Our target is a YubB ferredoxin-like domain-containing protein from Bacteroidota, possibly just one domain of it. The site spans several strands, the loops around them and a helix, and it mixes acidic side chains with aromatic ones.

Here is the target sequence: MANWCNNIVIFTGEPRKLEEMEQMFQAMASREKETGRGQLPPFIQSDDGYLFDIYLEEGTFYYDTRWVPNTEILVQTADHFKAGFMHMYSEFAMGIFGEANYGQGILTDSRLDYEDFSRFEYDESGVYLFEGQSYETDMEILELLLERKKTGPDSPRGLTR

And here is our starting design, a 63-residue minibinder: MWRLIARYRFNPDISPEYIERFVKGLKKYVAKFPEYEGEFEVYKDKEGNLRIYVRVRKRREGQ

This is the structural model for those sequences.
């Protein structure tokens, strides 16, 4: 059984370019429905990063990828349309949780991995334990860990605070 | 009015106990934003995968 990574993308750019991008994604969604196959933008050649279950609602793009996020495909797509993006992705069974931002040729990608997921555990008392604190949900911990990576010590802004 | 903000697909063998905890966490996350109310749809698709859709809408004044 293949693992599915969830992807949520918001593109930014010129309204006309965003409309062209939306039309492309709608065409991909239609082709997926017709063929049953994962899709790539037509100007991209790749053996990986195919989009499945493509859905667009009010400027937000949703799709699944096999195993891992397809941020490289999104960079190429954004470059083609002279756009930027915010990309949120998750696959909790494989310990993936992250956020990538792209604009003006600069990609930042803050990602938790399996090692981060192993830093907390579900206790028999019904709570998650992390750094001497109890949490009702793993989402609370994952958000904390991701925020630390986004503002960590090697960040220029983190050094001044 | 309702706006999708997240969706998830889990394999058929996912623990029901874990899913219960996961949905509880989503509700707690949405509760951090008191100007919004949340809707949480949970179902099995025809392939047996568990699907979760999280939607929000802005609360009316005076609620």
């Amino acid at each position: 059984m293949a693992n599915w990574c969830n992807n949520i993308v918001i593109f930014t750019g010129e309204p006309r370019k965003l409309e062209e991008m939306e039309q492309m994604f709608q065409a991909m969604a239609s082709r997926e429905k017709e063929t049953g196959r994962g899709q790539l933008p037509p100007f991209i050649q790749s053996d990986d990063g195919y989009l499945f279950d493509i859905y667009l609602e009010e400027g937000t793009f949703y799709y699944d990828t096999r195993w891992v996020p397809n941020t490289e495909i999104l960079v190429q797509t954004a470059d083609h349309f002279k756009a930027g993006f915010m990309h949120m992705y998750s696959e909790f069974a494989m310990g993936i949780f992250g956020e990538a931002n792209y604009g003006q040729g600069i990609l930042t990608d803050s990602r938790l991995d399996y090692e981060d997921f192993s830093r907390f555990e579900y206790d028999e008392s019904g709570v998650y334990l992390f750094e001497g604190q109890s949490y009702e949900t793993d989402m609370e911990i994952l958000e904390l860990l991701l925020e630390r990576k986004k503002t960590g010590p090697d960040s220029p802004r983190g050094l001044t605070r | 009015m309702w706006r999708l903000i997240a969706r998830y697909r889990f394999n058929p063998d996912i623990s029901p106990e874990y899913i219960e905890r996961f949905v509880k966490g989503l509700k707690k996350y949405v509760a951090k934003f008191p100007e919004y109310e949340g809707e949480f749809e949970v179902y099995k698709d025809k392939e047996g995968n568990l699907r979760i859709y999280v939607r929000v809408r802005k609360r009316r004044e005076g609620q």

Every structure and binding outcome that follows is computed, not measured.

At the start, the binder's first strand lies along the target's strands, near Y55, Y62, D53 and D64. Its helix faces target F92, Y122 and the stretch from E136 to E140. Each trial mutates the best design so far, the current lead, and is compared with it.

We begin with Y18N/K28E, and the direction of predicted binding is downward. In the binder's helix, Y18 hydrogen-bonds to target D138, while K28 forms salt bridges with target E136 and E140. The variant cannot be placed reliably on the target. A glutamate among those acids may be repelled, and asparagine has less reach than tyrosine, but we cannot separate the effects. We keep the starting design.

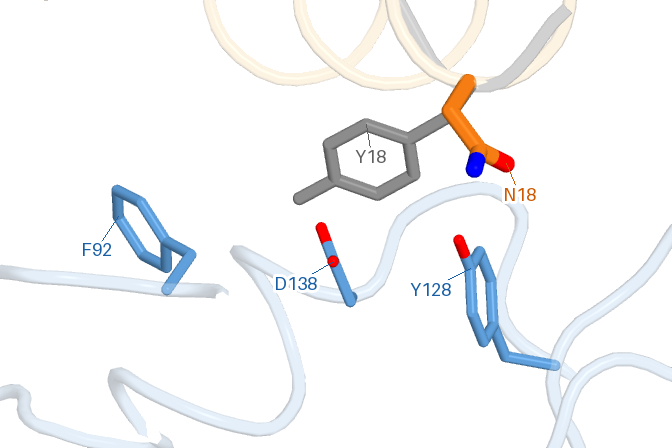
Y18N, laid onto the earlier pose, with the old side chain gray, the new one orange, and target F92, Y128 and D138 blue. The close-ups each come from a single predicted structure, whose polar contacts are dashed; a bond that most other predictions lack is treated as absent in the text.

Engineered into the current lead, D13M/R60K greatly tightens predicted binding. Neither loop position has a steady target contact beforehand. Afterward, M13 just grazes target M1, and K60 still has no partner. Elsewhere, binder Y8, N11 and Y29 gain contacts with target N6, A2 and M139, respectively, while binder R9, Y18 and F22 lose theirs with N6, D138 and M139. This reshuffling does not readily explain so large a gain, and neither mutation can take sole credit. We carry both forward.

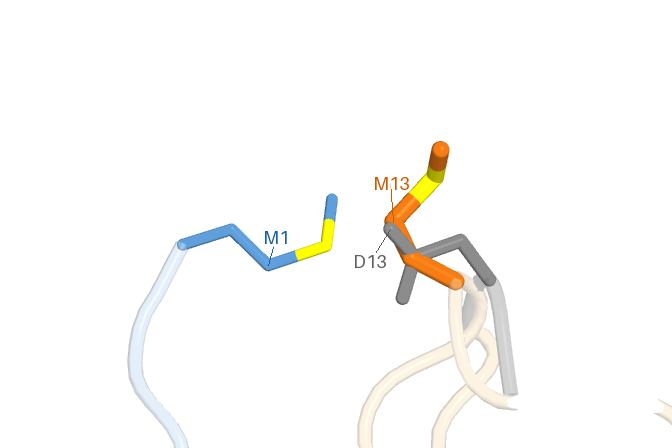
D13M beside target M1, with the old binder laid onto the new pose.

For G25T, the prediction is a large setback. G25, in the binder's helix, only brushes target T137, whereas threonine packs against it and hydrogen-bonds to it. Binder L26 also reaches target M139, but binder N11 loses its hydrogen bond to the A2 backbone, and binder K32 its salt bridge to E136. Perhaps glycine lets the helix sit close, and added bulk shifts it. Glycine stays.

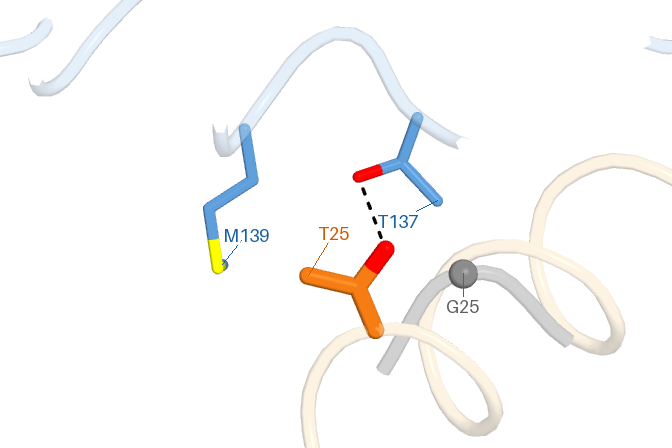
G25T with target T137 and M139.

With R9E/G25A, the complex is predicted to form far less readily. Binder R9, on the first strand, rests against target W4 and forms salt bridges with D53 and D64. The variant has no dependable pose. Reversing the charge beside those aspartates is a likely cause, although alanine could also crowd target T137. Neither mutation is kept.

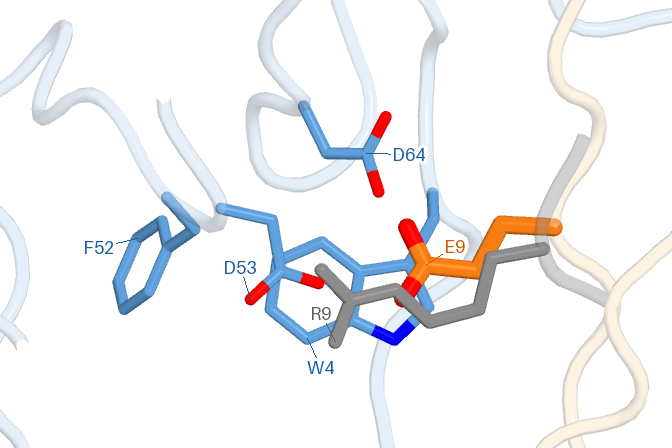
R9E, laid onto the earlier pose, with target W4, F52, D53 and D64.

Next is F22I, and predicted binding moves sharply downward. F22 extends from the binder's helix to pack against target F92, and with isoleucine no convincing complex emerges. Both side chains are hydrophobic, so shape may be the issue: a branched chain is a poor stand-in for a flat ring. The current lead stands.

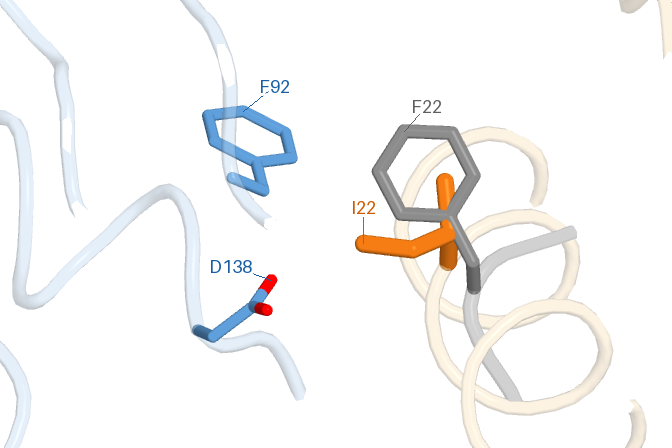
F22I with target F92 and D138.

Introduced into the current lead, R3E greatly loosens predicted binding. R3, on the binder's first strand, makes only glancing contact with target E57 and E58, yet the glutamate version cannot be positioned with any certainty. Charges act without close packing, so repulsion from those acids is a reasonable inference. We retain arginine.

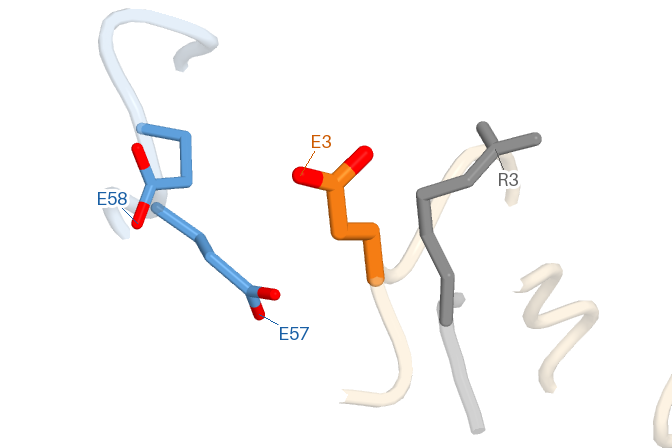
R3E near target E57 and E58.

For Y18F, the prediction is an improvement. In the current lead, binder Y18 no longer hydrogen-bonds to target D138 and only skims F92 and A93. Phenylalanine settles against both of these, and binder F10 also reaches A93, although binder N11 lets go of the target's A2 backbone. Removing the hydroxyl seems to suit this nonpolar loop. Y18F joins the current lead.

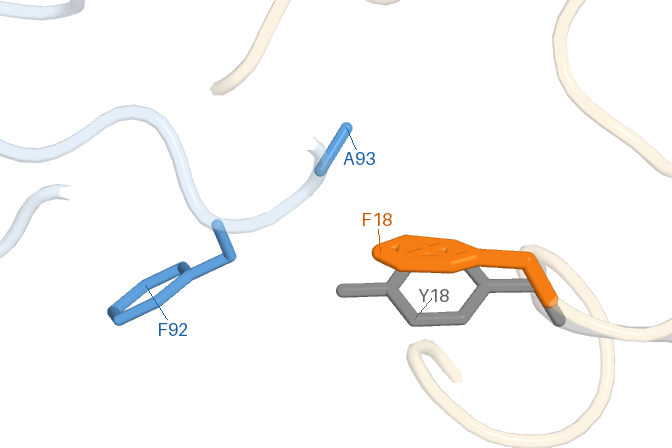
Y18F with target F92 and A93.

With R21Q, the complex is expected to form less readily. Arginine at this helix position lies against target Y122, and glutamine replaces that packing with a hydrogen bond. A long, positively charged side chain against an aromatic ring may be worth more here than the new bond. We keep R21.

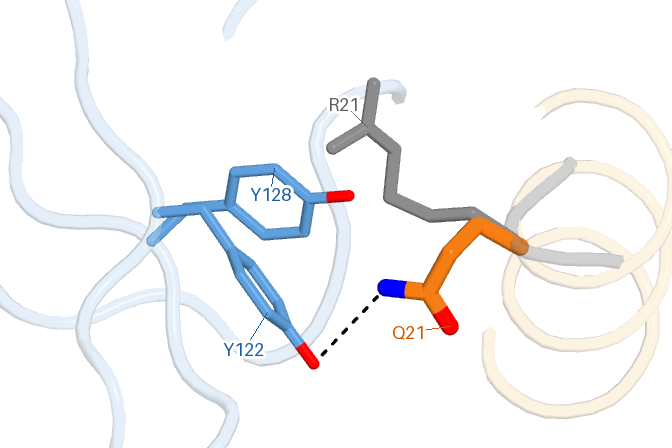
R21Q with target Y122 and Y128.

Now take V23L/Y29L, where predicted binding shows no real movement. Both positions are in the binder's helix, and 23 has no steady target contact either way. Y29 packs against target M139, E140 and E143 and hydrogen-bonds to E143, while leucine keeps only M139. Binder N11 regains the target's A2 backbone, and binder K28 loses its bond to the G126 backbone. The tyrosine's extra contacts appear dispensable or compensated, and the current lead is unchanged.

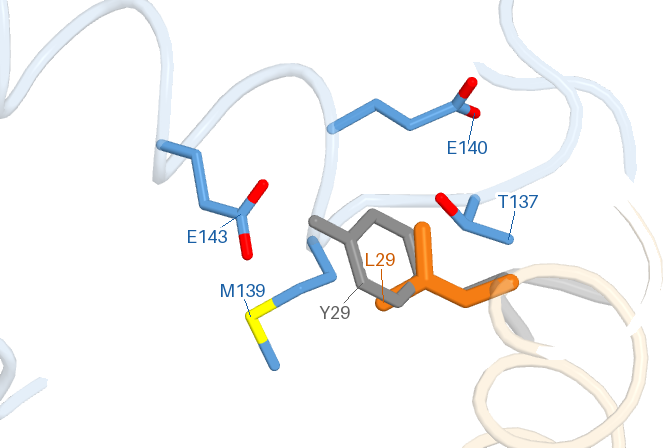
Y29L with target T137, M139, E140 and E143.

Built into the current lead, R21M/K32H greatly weakens predicted binding. Along the binder's helix, R21 leans on target Y122, and K32 forms salt bridges with target E136 and E140. The variant yields no trustworthy pose. Histidine, shorter and mostly neutral, would probably serve those acids poorly, but losing the arginine may matter too. We discard the pair.

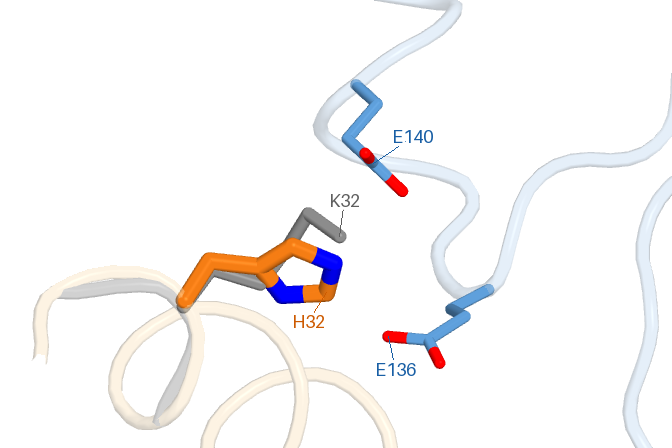
K32H, laid onto the earlier pose, with target E136 and E140.

For R21Q/E39R, the computed result is a setback. Binder Q21 now only grazes target Y122 and Y128, where arginine packs against Y122. Position 39, on the binder's second strand, has no lasting target contact before or after. The result resembles R21Q alone, which suggests that E39R adds little. Neither goes forward.

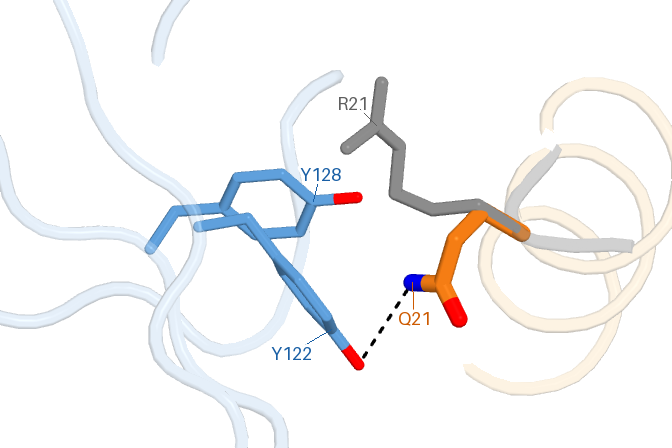
R21Q in the double variant, with target Y122 and Y128.

With R9A/N11E, the modelled complex forms far less readily. In the current lead, R9 packs against target W4 and pairs with D64, while loop residue N11 lies against target M1 and hydrogen-bonds to N3. The variant's placement is too uncertain to read contacts from. Alanine gives up reach and charge, and glutamate cannot donate a side-chain hydrogen bond, so either could be responsible. Both are dropped.

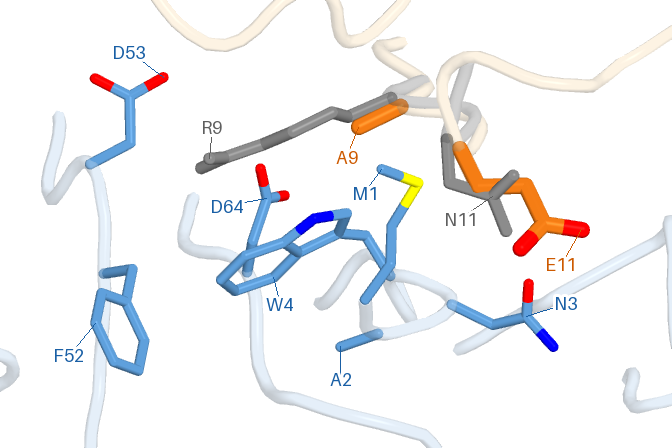
R9A/N11E, laid onto the earlier pose, with target M1, A2, N3, W4, D53 and D64.

We turn to F22H/L50T, and the direction of predicted binding is upward. Histidine packs against target F92 as phenylalanine does, which, alongside the isoleucine result, suggests a preference for a flat ring. Position 50, on the binder's third strand, makes no steady target contact in either form. Binder N11 recovers its bond to the target's A2 backbone, while binder Y8 and F10 come away from F92 and A93, respectively. The contacts do not tell us which mutation helps, or why. Both enter the current lead.

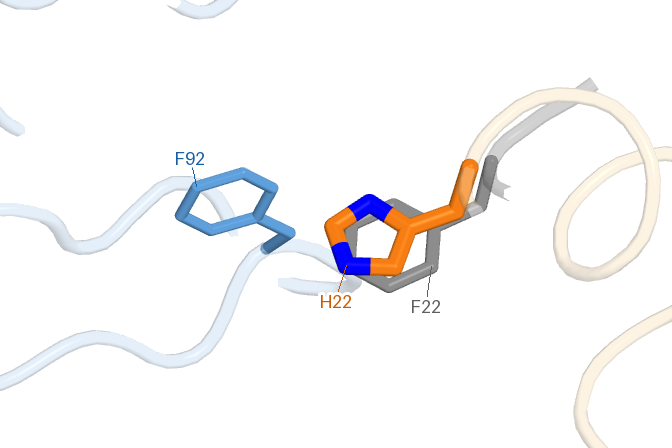
F22H beside target F92.

Placed in the current lead, Y29K roughly preserves predicted binding. The tyrosine's packing against target M139 and E143, and its hydrogen bond to E143, give way to a salt bridge with E143. Binder I14, L26 and K28 gain packing against target A93, M139 and T137, respectively, while binder K32 loses its packing against E140. The trade looks about even, and we stay with tyrosine.

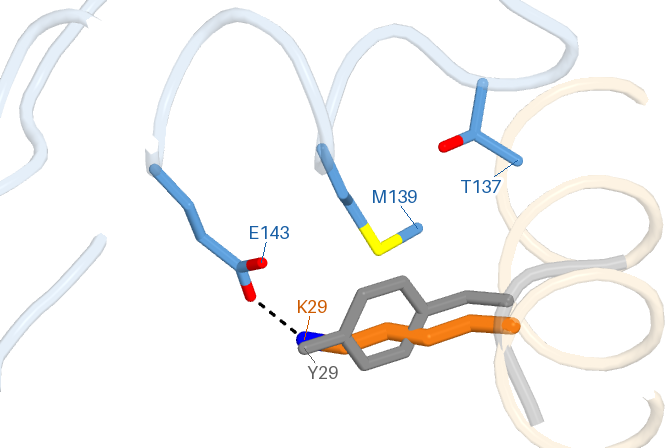
Y29K with target T137, M139 and E143.

For R7Q, the prediction is a setback. R7, on the binder's first strand, packs against target D53 and Y62, hydrogen-bonds to the D53 backbone, and forms salt bridges with D53 and D64. Glutamine keeps the backbone bond and the Y62 packing, and hydrogen-bonds to D64, but the salt bridges disappear. Neighbouring contacts shift as well, with binder L4 losing its backbone hydrogen bond to target E57. The positive charge seems to matter, and R7 stays.

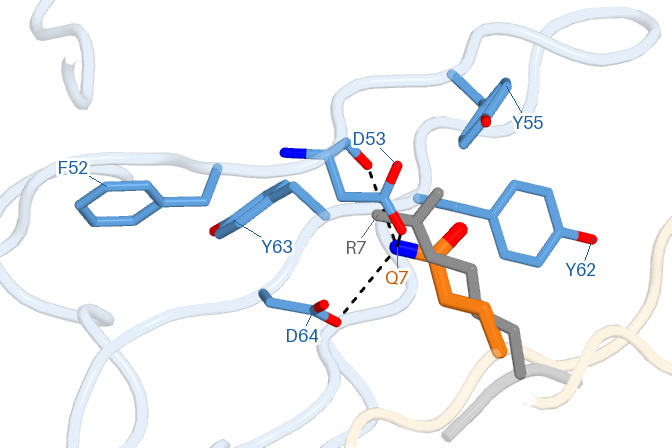
R7Q with target D53, Y55, Y62 and D64.

With R7T, the complex is predicted to form far less readily. In place of arginine's network with target D53, Y62 and D64, we get no reliable pose. Threonine lacks the charge, and probably also the reach that lets glutamine keep part of that network. We set it aside.

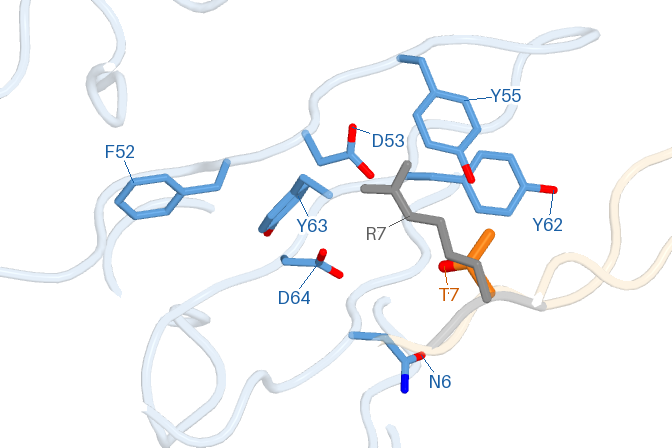
R7T with target N6, D53, Y62 and D64.

The best design overall therefore carries D13M/Y18F/F22H/L50T/R60K. Its predicted binding is far better than the start's, and its interface is modelled with confidence.

Here is its sequence: MWRLIARYRFNPMISPEFIERHVKGLKKYVAKFPEYEGEFEVYKDKEGNTRIYVRVRKRKEGQ

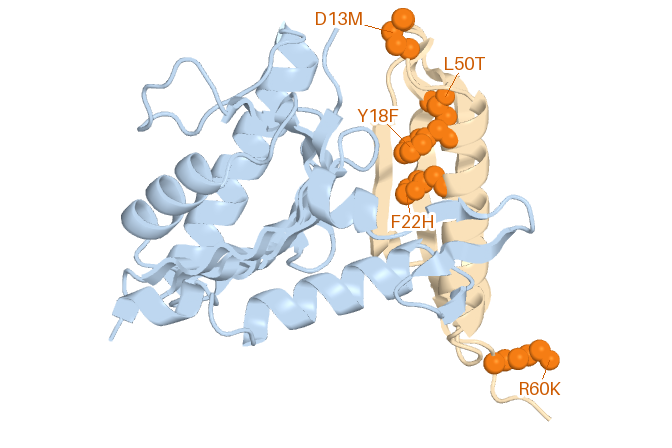
The whole final complex, with the target pale blue, the binder pale orange, and the side chains changed by D13M/Y18F/F22H/L50T/R60K as orange spheres.

So what does this target want? Along the binder's first strand, the predictions favor long, positive side chains: arginine at 7 for target D53 and D64, and probably at 9 for W4 and D64, although 9 changes only alongside other mutations. Binder L4 holds that strand against target Y55, E57 and Y62, and binder N11 meets the first residues of the target chain.

On the binder's helix, the predictions favor phenylalanine at 18 and a flat ring at 22 against target F92, arginine at 21 against target Y122, and glycine at 25. Lysine at 32 probably suits target E136 and E140, while position 29 tolerates quite different side chains. They disfavor acids facing the target's acids, most clearly at binder position 3, along with shorter neutral residues at 7 and 21, isoleucine at 22, and added bulk at 25, even when it brings a new hydrogen bond.